The target is the transcriptional antiterminator Rof from Methylotuvimicrobium.

Target sequence: MKNQPIACEFHDYIEIACMYGYRVKLMLTEHRIVEGKATDILTEQDKREFLVIDNGERQKVELSEIVEMETRTPGAKFQNIRFK

Starting minibinder: SVVITKAVVELMLAVLNFMGEGFRGFTEEDARAIAEAVARGKSDEEAQRIFKEQARAIRRRKGIVSKDSPDTFSKMARFFVRKFKEAVAAQ

Backbone model:
């Protein structure tokens, strides 16, 4: 039996992006756009989770606001993931 | 106690292979050993530390050289532990 790619959910794609430091374009709610390098996930005391983006400044994006993530890094394991 | 089925072991081996070439050559026996050790972790942080210790030991024994940065390796540990806990919860 050959190894199969794992099945991935929303949180998995975010973790993969941070693992490899992908450059991403995030399409957010209310038509906002954030672009940059995915670096980490932070969990706050109230259990909200944020994706940390580096684009010359450190931006935090709450995971619940992400509509779609496009990878801009050549050779990325995925290209476009729509969450909403 | 945690029961680790063959299906969970196969999934965790697939997770290892997915995370990078530094896990190429790991077997189902290796994946089971890591999973069993990780299951003994009393917190996510402890389980992640256990993953890293186990994976390093297996790499040394097998002569696998990895270029994973410490930051990348820590994120691999976090991902492995999360996928493992999900797999156990689903069985």
């Amino acid at each position: 039996m050959k190894n199969q790619p794992i099945a991935c959910e929303f949180h998995d794609y975010i973790e993969i992006a941070c693992m490899y430091g992908y450059r991403v374009k995030l399409m957010l709610t209310e038509h906002r756009i954030v672009e940059g390098k995915a670096t980490d996930i932070l969990t706050e005391q109230d259990k909200r989770e944020f994706l940390v983006i580096d684009n010359g400044e450190r931006q935090k994006v709450e995971l619940s606001e992400i509509v779609e993530m496009e990878t801009r890094t050549p050779g990325a394991k995925f290209q476009n993931i729509r969450f909403k | 106690s945690v029961v680790i089925t063959k299906a969970v072991v196969e999934l965790m081996l697939a997770v290892l292979n997915f995370m990078g070439e530094g896990f190429r050559g790991f077997t189902e026996e290796d994946a089971r050993a890591i999973a069993e050790a990780v299951a003994r972790g009393k917190s996510d942080e402890e389980a992640q530390r256990i993953f890293k210790e186990q994976a390093r030991a297996i790499r040394r024994r097998k002569g696998i050289v990895s270029k994973d940065s410490p930051d990348t390796f820590s994120k691999m540990a976090r991902f492995f532990v999360r996928k493992f806990k999900e797999a156990v919860a689903a069985q």

All structures and binding outcomes described here come from computer prediction rather than measurement.

Trial 1. What happens when the binder carries Lys75→Met?

Prediction: The calculation strongly disfavors it. In the parent, Lys75 on helix 4 lies against the target's Cys18 and Met19 and hydrogen-bonds to the backbone of its Thr39. Methionine has a similar reach but lacks the amino group, which may explain why the variant finds no reliable binding position.

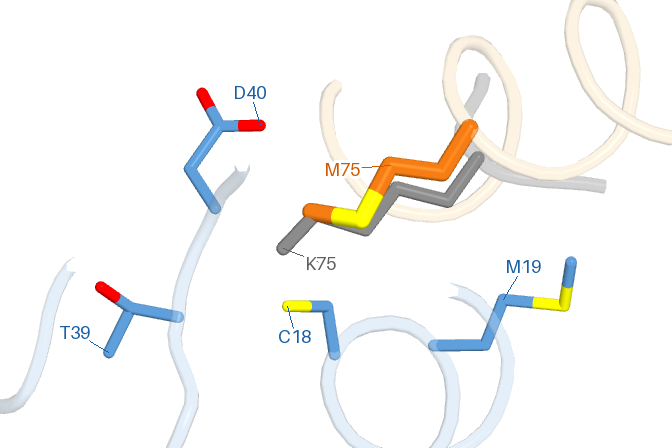
Lys75→Met near the target's Cys18, Met19, Thr39 and Asp40, with the old side chain gray, the new one orange and target residues blue. Here and below, any dashes link polar atoms that lie close in one sampled model; the text goes by what most predictions agree on, which may be fewer bonds.

Trial 2. How does the binder fare with Phe18→Val and Met76→Gly?

Prediction: It is expected to bind far more weakly, and its placement becomes uncertain. The parent's Phe18, on helix 1, rests on the target's Ile6, Ile16 and Lys77, while Met76, on helix 4, covers the target's Met19. Both mutations remove nonpolar surface, and either could be responsible.

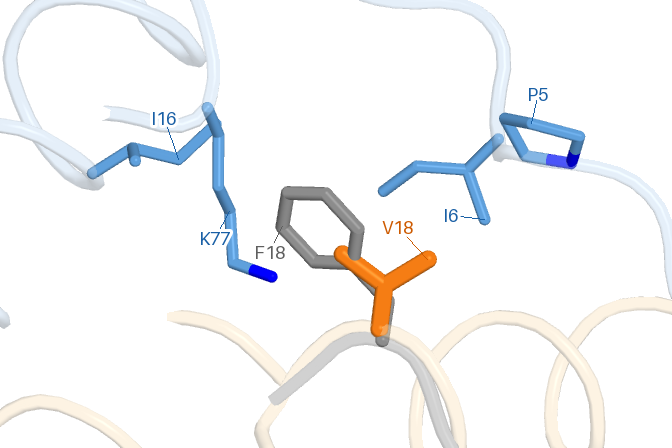
Phe18→Val, overlaid on the parent's pose, with the target's Pro5, Ile6, Ile16 and Lys77.

Trial 3. What do Met19→Tyr and Phe79→His do together?

Prediction: The pair is disfavored. Tyr19 on the binder's helix 1 keeps methionine's contact with the target's Met19 and its backbone hydrogen bond to Tyr20. On helix 4, His79 gains a hydrogen bond to the target's Asp12 but gives up phenylalanine's packing against Ile6 and Ile16. The binder's Val15 and Phe18 also leave Ile6, so lost hydrophobic contact is the likely cost.

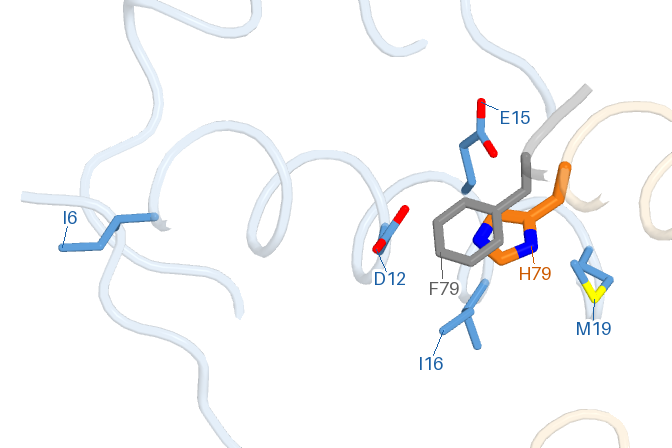
Phe79→His among the target's Ile6, Asp12, Glu15, Ile16 and Met19.

Trial 4. What is the effect of Lys75→Asn on the binder?

Prediction: Much weaker binding is computed, with no dependable pose. Asparagine can donate hydrogen bonds, but it is uncharged and probably too short to run past the target's Cys18 and Met19 to the Thr39 backbone as lysine does.

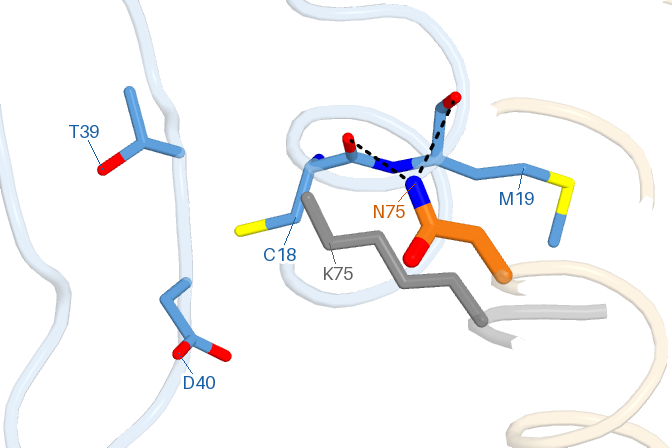
Lys75→Asn beside the target's Cys18, Met19, Thr39 and Asp40.

Trial 5. How does the binder respond to Arg82→Glu?

Prediction: This mutation is heavily disfavored, and no convincing complex forms. The parent's Arg82, on helix 4, touches the target's His11 and makes salt bridges with its Asp12 and Glu15. Glutamate would bring a negative charge to that acidic patch, presumably turning attraction into repulsion.

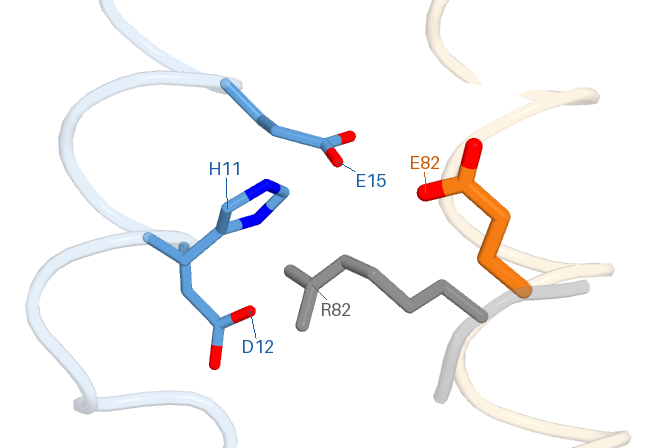
Arg82→Glu with the target's His11, Asp12 and Glu15.

Trial 6. What follows from Phe18→Ser with Phe79→Trp in the binder?

Prediction: The variant is predicted to bind far more weakly and cannot be placed with confidence. Serine removes a ring that covers the target's Ile6 and Ile16, and tryptophan may crowd the space Phe79 fills between those residues and Met19. The trial does not separate the two effects.

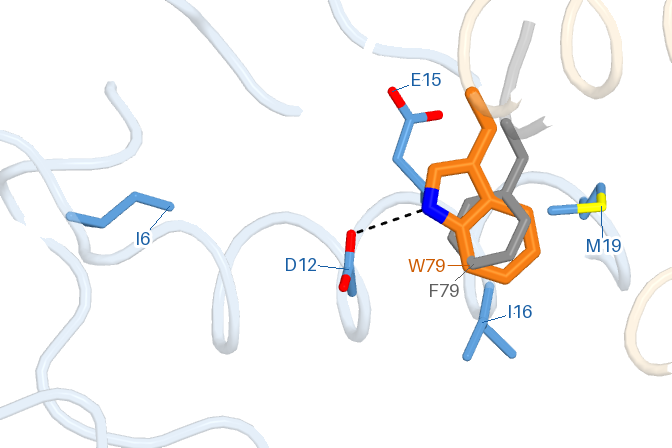
Phe79→Trp among the target's Ile6, Asp12, Glu15, Ile16 and Met19.

Trial 7. What about Val15→Ile and Phe18→Trp, both on the binder's helix 1?

Prediction: Computed binding is essentially unchanged, and the parent is retained. Ile15 meets the target's Ile6 as valine does. Trp18 preserves phenylalanine's contacts, including the backbone hydrogen bond to the target's Lys77, and extends to Pro5 and Cys8. However, the binder's Phe79 slips off Ile6. There seems to be room for a larger ring here, but no net gain from this pair.

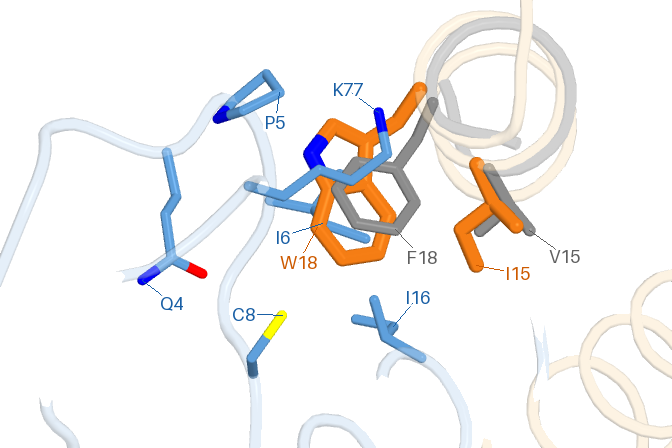
Phe18→Trp and Val15→Ile near the target's Pro5, Ile6, Cys8, Ile16 and Lys77.

Trial 8. How do Lys75→Ile and Phe79→Lys affect the binder?

Prediction: Together they are sharply disfavored, leaving the pose unresolved. Isoleucine cannot supply lysine's hydrogen bond to the target's Thr39. Lys79 might suit the nearby Asp12 and Glu15, but it also puts a charge where a ring covers the target's Ile6, Ile16 and Met19. Either mutation could account for the loss.

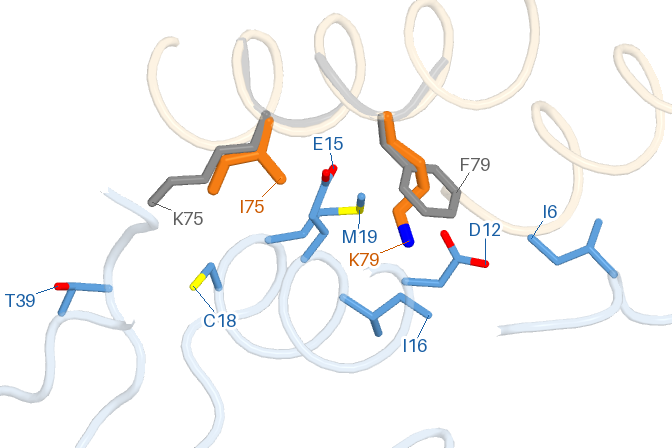
Phe79→Lys and Lys75→Ile, overlaid on the parent's pose, with the target's Ile6, Asp12, Glu15, Ile16, Cys18, Met19 and Thr39.

Trial 9. What happens with the binder's Met19→Phe?

Prediction: The variant is predicted to bind more tightly and becomes the parent. Like methionine, Phe19 lies against the target's Met19 and makes a backbone hydrogen bond to Tyr20. The unchanged partners do not explain the gain, though a rigid ring may fit the target's methionine more snugly.

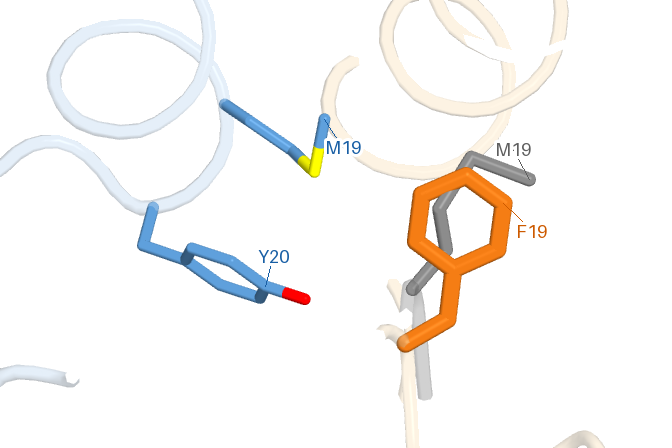
The binder's Met19→Phe next to the target's Met19 and Tyr20.

Trial 10. How does the binder fare with Val15→Tyr and Phe79→Glu?

Prediction: Modelled binding is far weaker, with no trustworthy pose. Tyrosine may be too bulky where Val15 meets the target's Ile6. Glu79 would both remove a hydrophobic ring and place an acid beside the target's Asp12 and Glu15, though its share of the loss is unknown.

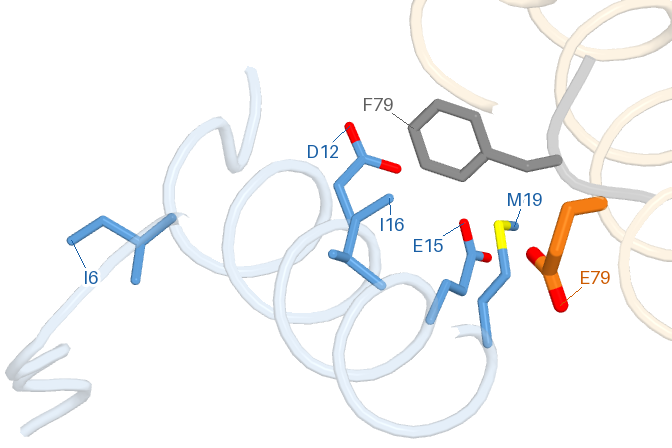
Phe79→Glu among the target's Ile6, Asp12, Glu15, Ile16 and Met19.

Trial 11. What does Thr72→Ile do on the binder's helix 4?

Prediction: The calculation disfavors it by a wide margin. The parent's Thr72 sits against the target's Met19 and hydrogen-bonds to its backbone, whereas isoleucine only grazes that residue. Both side chains are branched, so the missing hydroxyl and the added bulk are the likely causes.

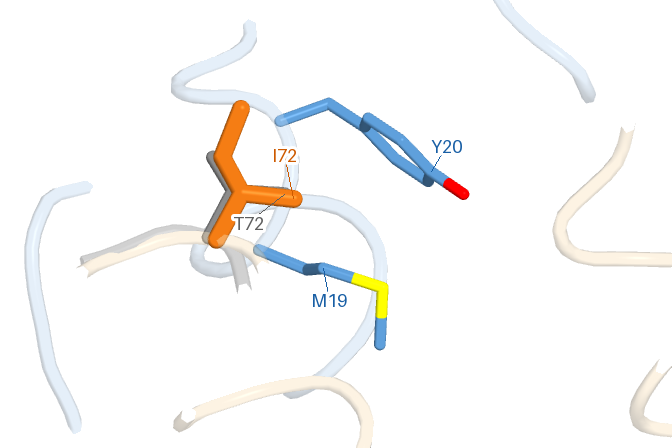
Thr72→Ile beside the target's Met19 and Tyr20.

Trial 12. What is the result of Leu11→Phe with Arg82→Asp in the binder?

Prediction: This variant is expected to bind more weakly. On helix 1, Phe11 makes real contact with the target's Ile6, which leucine hardly reaches. Asp82, however, replaces the salt bridges to the target's Asp12 and Glu15 with a negative charge close to Glu15. That repulsion plausibly outweighs any benefit from the added packing.

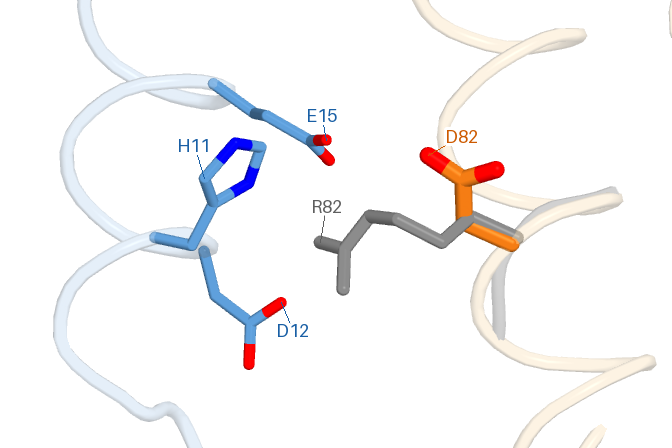
Arg82→Asp with the target's His11, Asp12 and Glu15.

Trial 13. How does the binder respond to Met76→Leu?

Prediction: It is strongly disfavored. In the current parent, Met76 contacts both Met19 and Tyr20 of the target. Leucine keeps only Met19, and although the binder's Phe19 now leans on Tyr20, this does not compensate. The site may need methionine's long, unbranched shape as well as its nonpolar character.

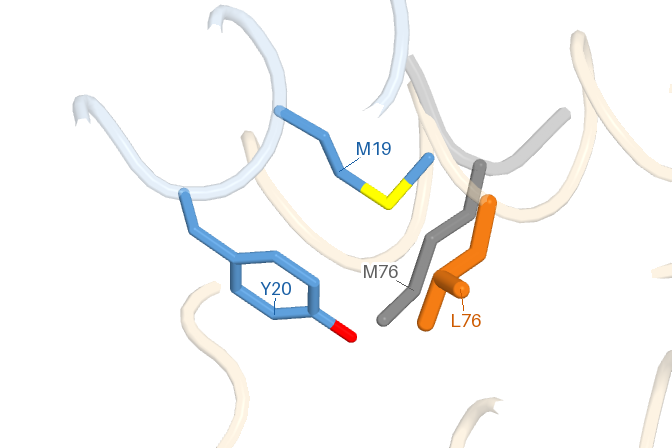
Met76→Leu beside the target's Met19 and Tyr20.

Trial 14. What comes of pairing the binder's Phe79→Tyr and Arg82→Gln?

Prediction: Much weaker binding is predicted. Tyr79 stays on the target's Asp12, Glu15 and Met19 but loses Ile6 and Ile16, perhaps because its hydroxyl shifts the ring. Gln82 gives up arginine's salt bridges and only brushes the target's His11 and Glu15. The binder's Arg78 forms a new salt bridge to Glu15, which does not rescue the pair.

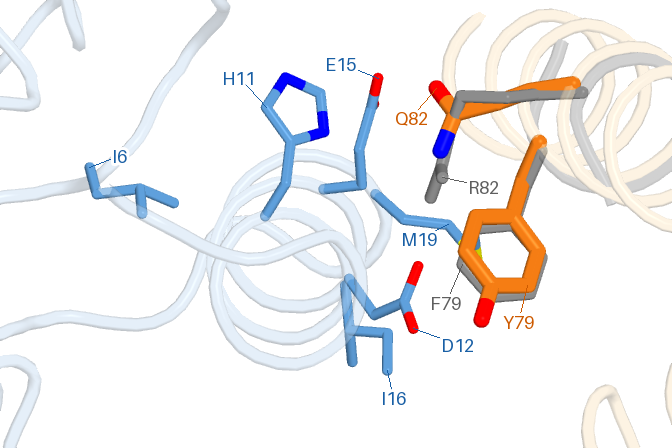
Phe79→Tyr and Arg82→Gln with the target's Ile6, His11, Asp12, Glu15, Ile16 and Met19.

Trial 15. What happens when the binder carries Lys75→Leu?

Prediction: The calculation heavily disfavors this mutation. Leucine retains the packing on the target's Cys18 and Met19 but loses the hydrogen bond to Thr39, and the binder's Phe18 comes off the target's Ile6. Together with the methionine and asparagine variants, this suggests that position 75 needs both lysine's length and its charged tip.

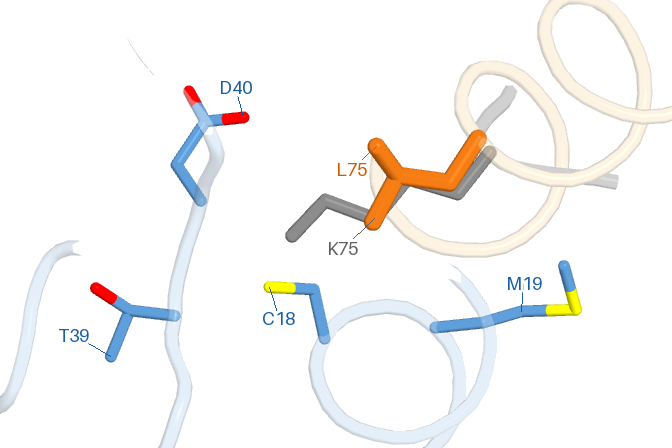
Lys75→Leu beside the target's Cys18, Met19, Thr39 and Asp40.

Trial 16. How do Lys6→Pro and Arg82→Ile affect the binder?

Prediction: The pair is favored by the calculation, and both mutations pass into the new parent. Position 6, on helix 1, has no lasting target contact before or after. Ile82 trades arginine's salt bridges for packing against the target's Glu15. Meanwhile, the binder's Arg78 adds a salt bridge to Glu15, and Lys75 gains contact with the target's Asp40. Arginine at 82 is therefore dispensable in this setting, but neither mutation can be credited alone.

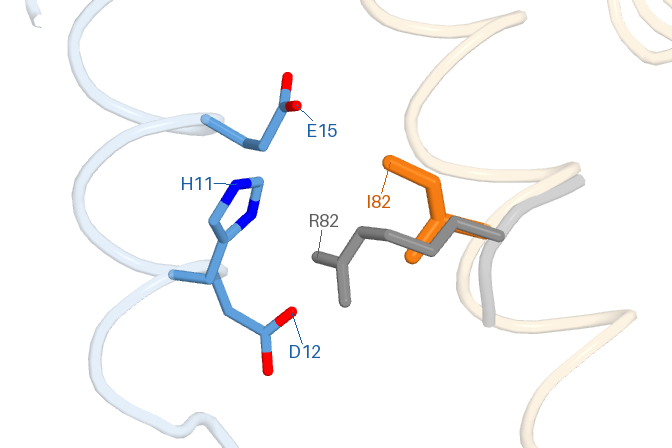
Arg82→Ile with the target's His11, Asp12 and Glu15.

Trial 17. What is the effect of Met76→Lys on the binder?

Prediction: Binding is computed to be weaker, so the parent stays. Lysine's long chain still reaches the target's Met19 and Tyr20, but its charge may sit poorly on that largely nonpolar surface. Elsewhere, the binder's Phe18 loses its contact with the target's Ile6 and its hydrogen bond to Lys77, and Thr72 parts from Tyr20.

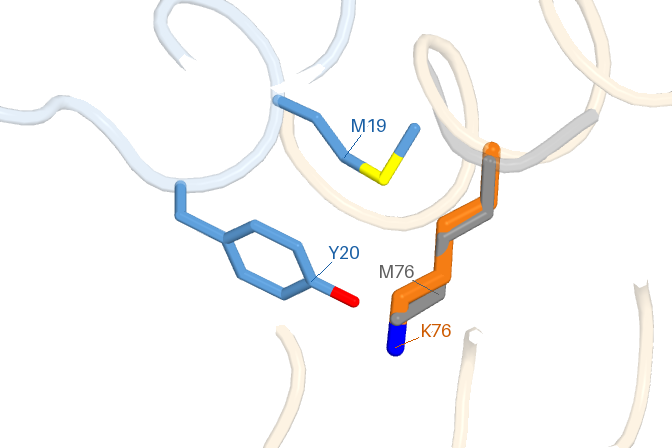
Met76→Lys beside the target's Met19 and Tyr20.

Which design is best overall?

It is the trial 16 variant, which carries Lys6→Pro, Met19→Phe and Arg82→Ile. It has a confidently modelled interface and is predicted to bind far more tightly than the starting design.

Final sequence: SVVITPAVVELMLAVLNFFGEGFRGFTEEDARAIAEAVARGKSDEEAQRIFKEQARAIRRRKGIVSKDSPDTFSKMARFFVIKFKEAVAAQ

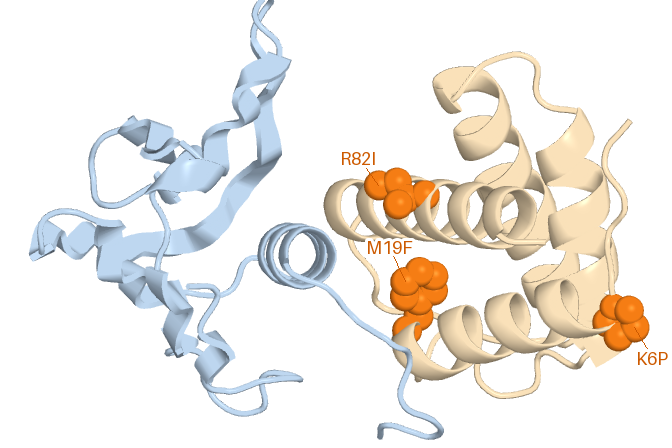
The whole final complex, with the target pale blue, the binder pale orange and side chains that differ from the start as orange spheres.

What does this target want from a binder?

The predictions favor nonpolar cover for the target's Ile6, Ile16, Met19 and Tyr20. On the binder's helix 1, that means valine or isoleucine at 15, phenylalanine or tryptophan at 18 and phenylalanine at 19. On helix 4, it means methionine at 76, where leucine and lysine both fall short, and phenylalanine at 79. Every replacement of Phe79 is disfavored, although each comes with a second mutation.

They also favor precisely placed hydrogen bonds to the target's backbone, from the binder's Thr72 to Met19 and from Lys75 to Thr39. Nonpolar substitutes at either position carry a large predicted cost, as does the shorter asparagine at 75.

In the best design, the binder's Arg78 pairs with the target's Glu15 and Asp40, and Lys83 with Asp12, though neither is tested by mutation. Position 82 can hold arginine or, at least alongside Pro6, isoleucine. The predictions argue against acidic side chains at 82, a charge at 76 or 79, and small side chains in place of the rings and methionine that cover the target's hydrophobic patch.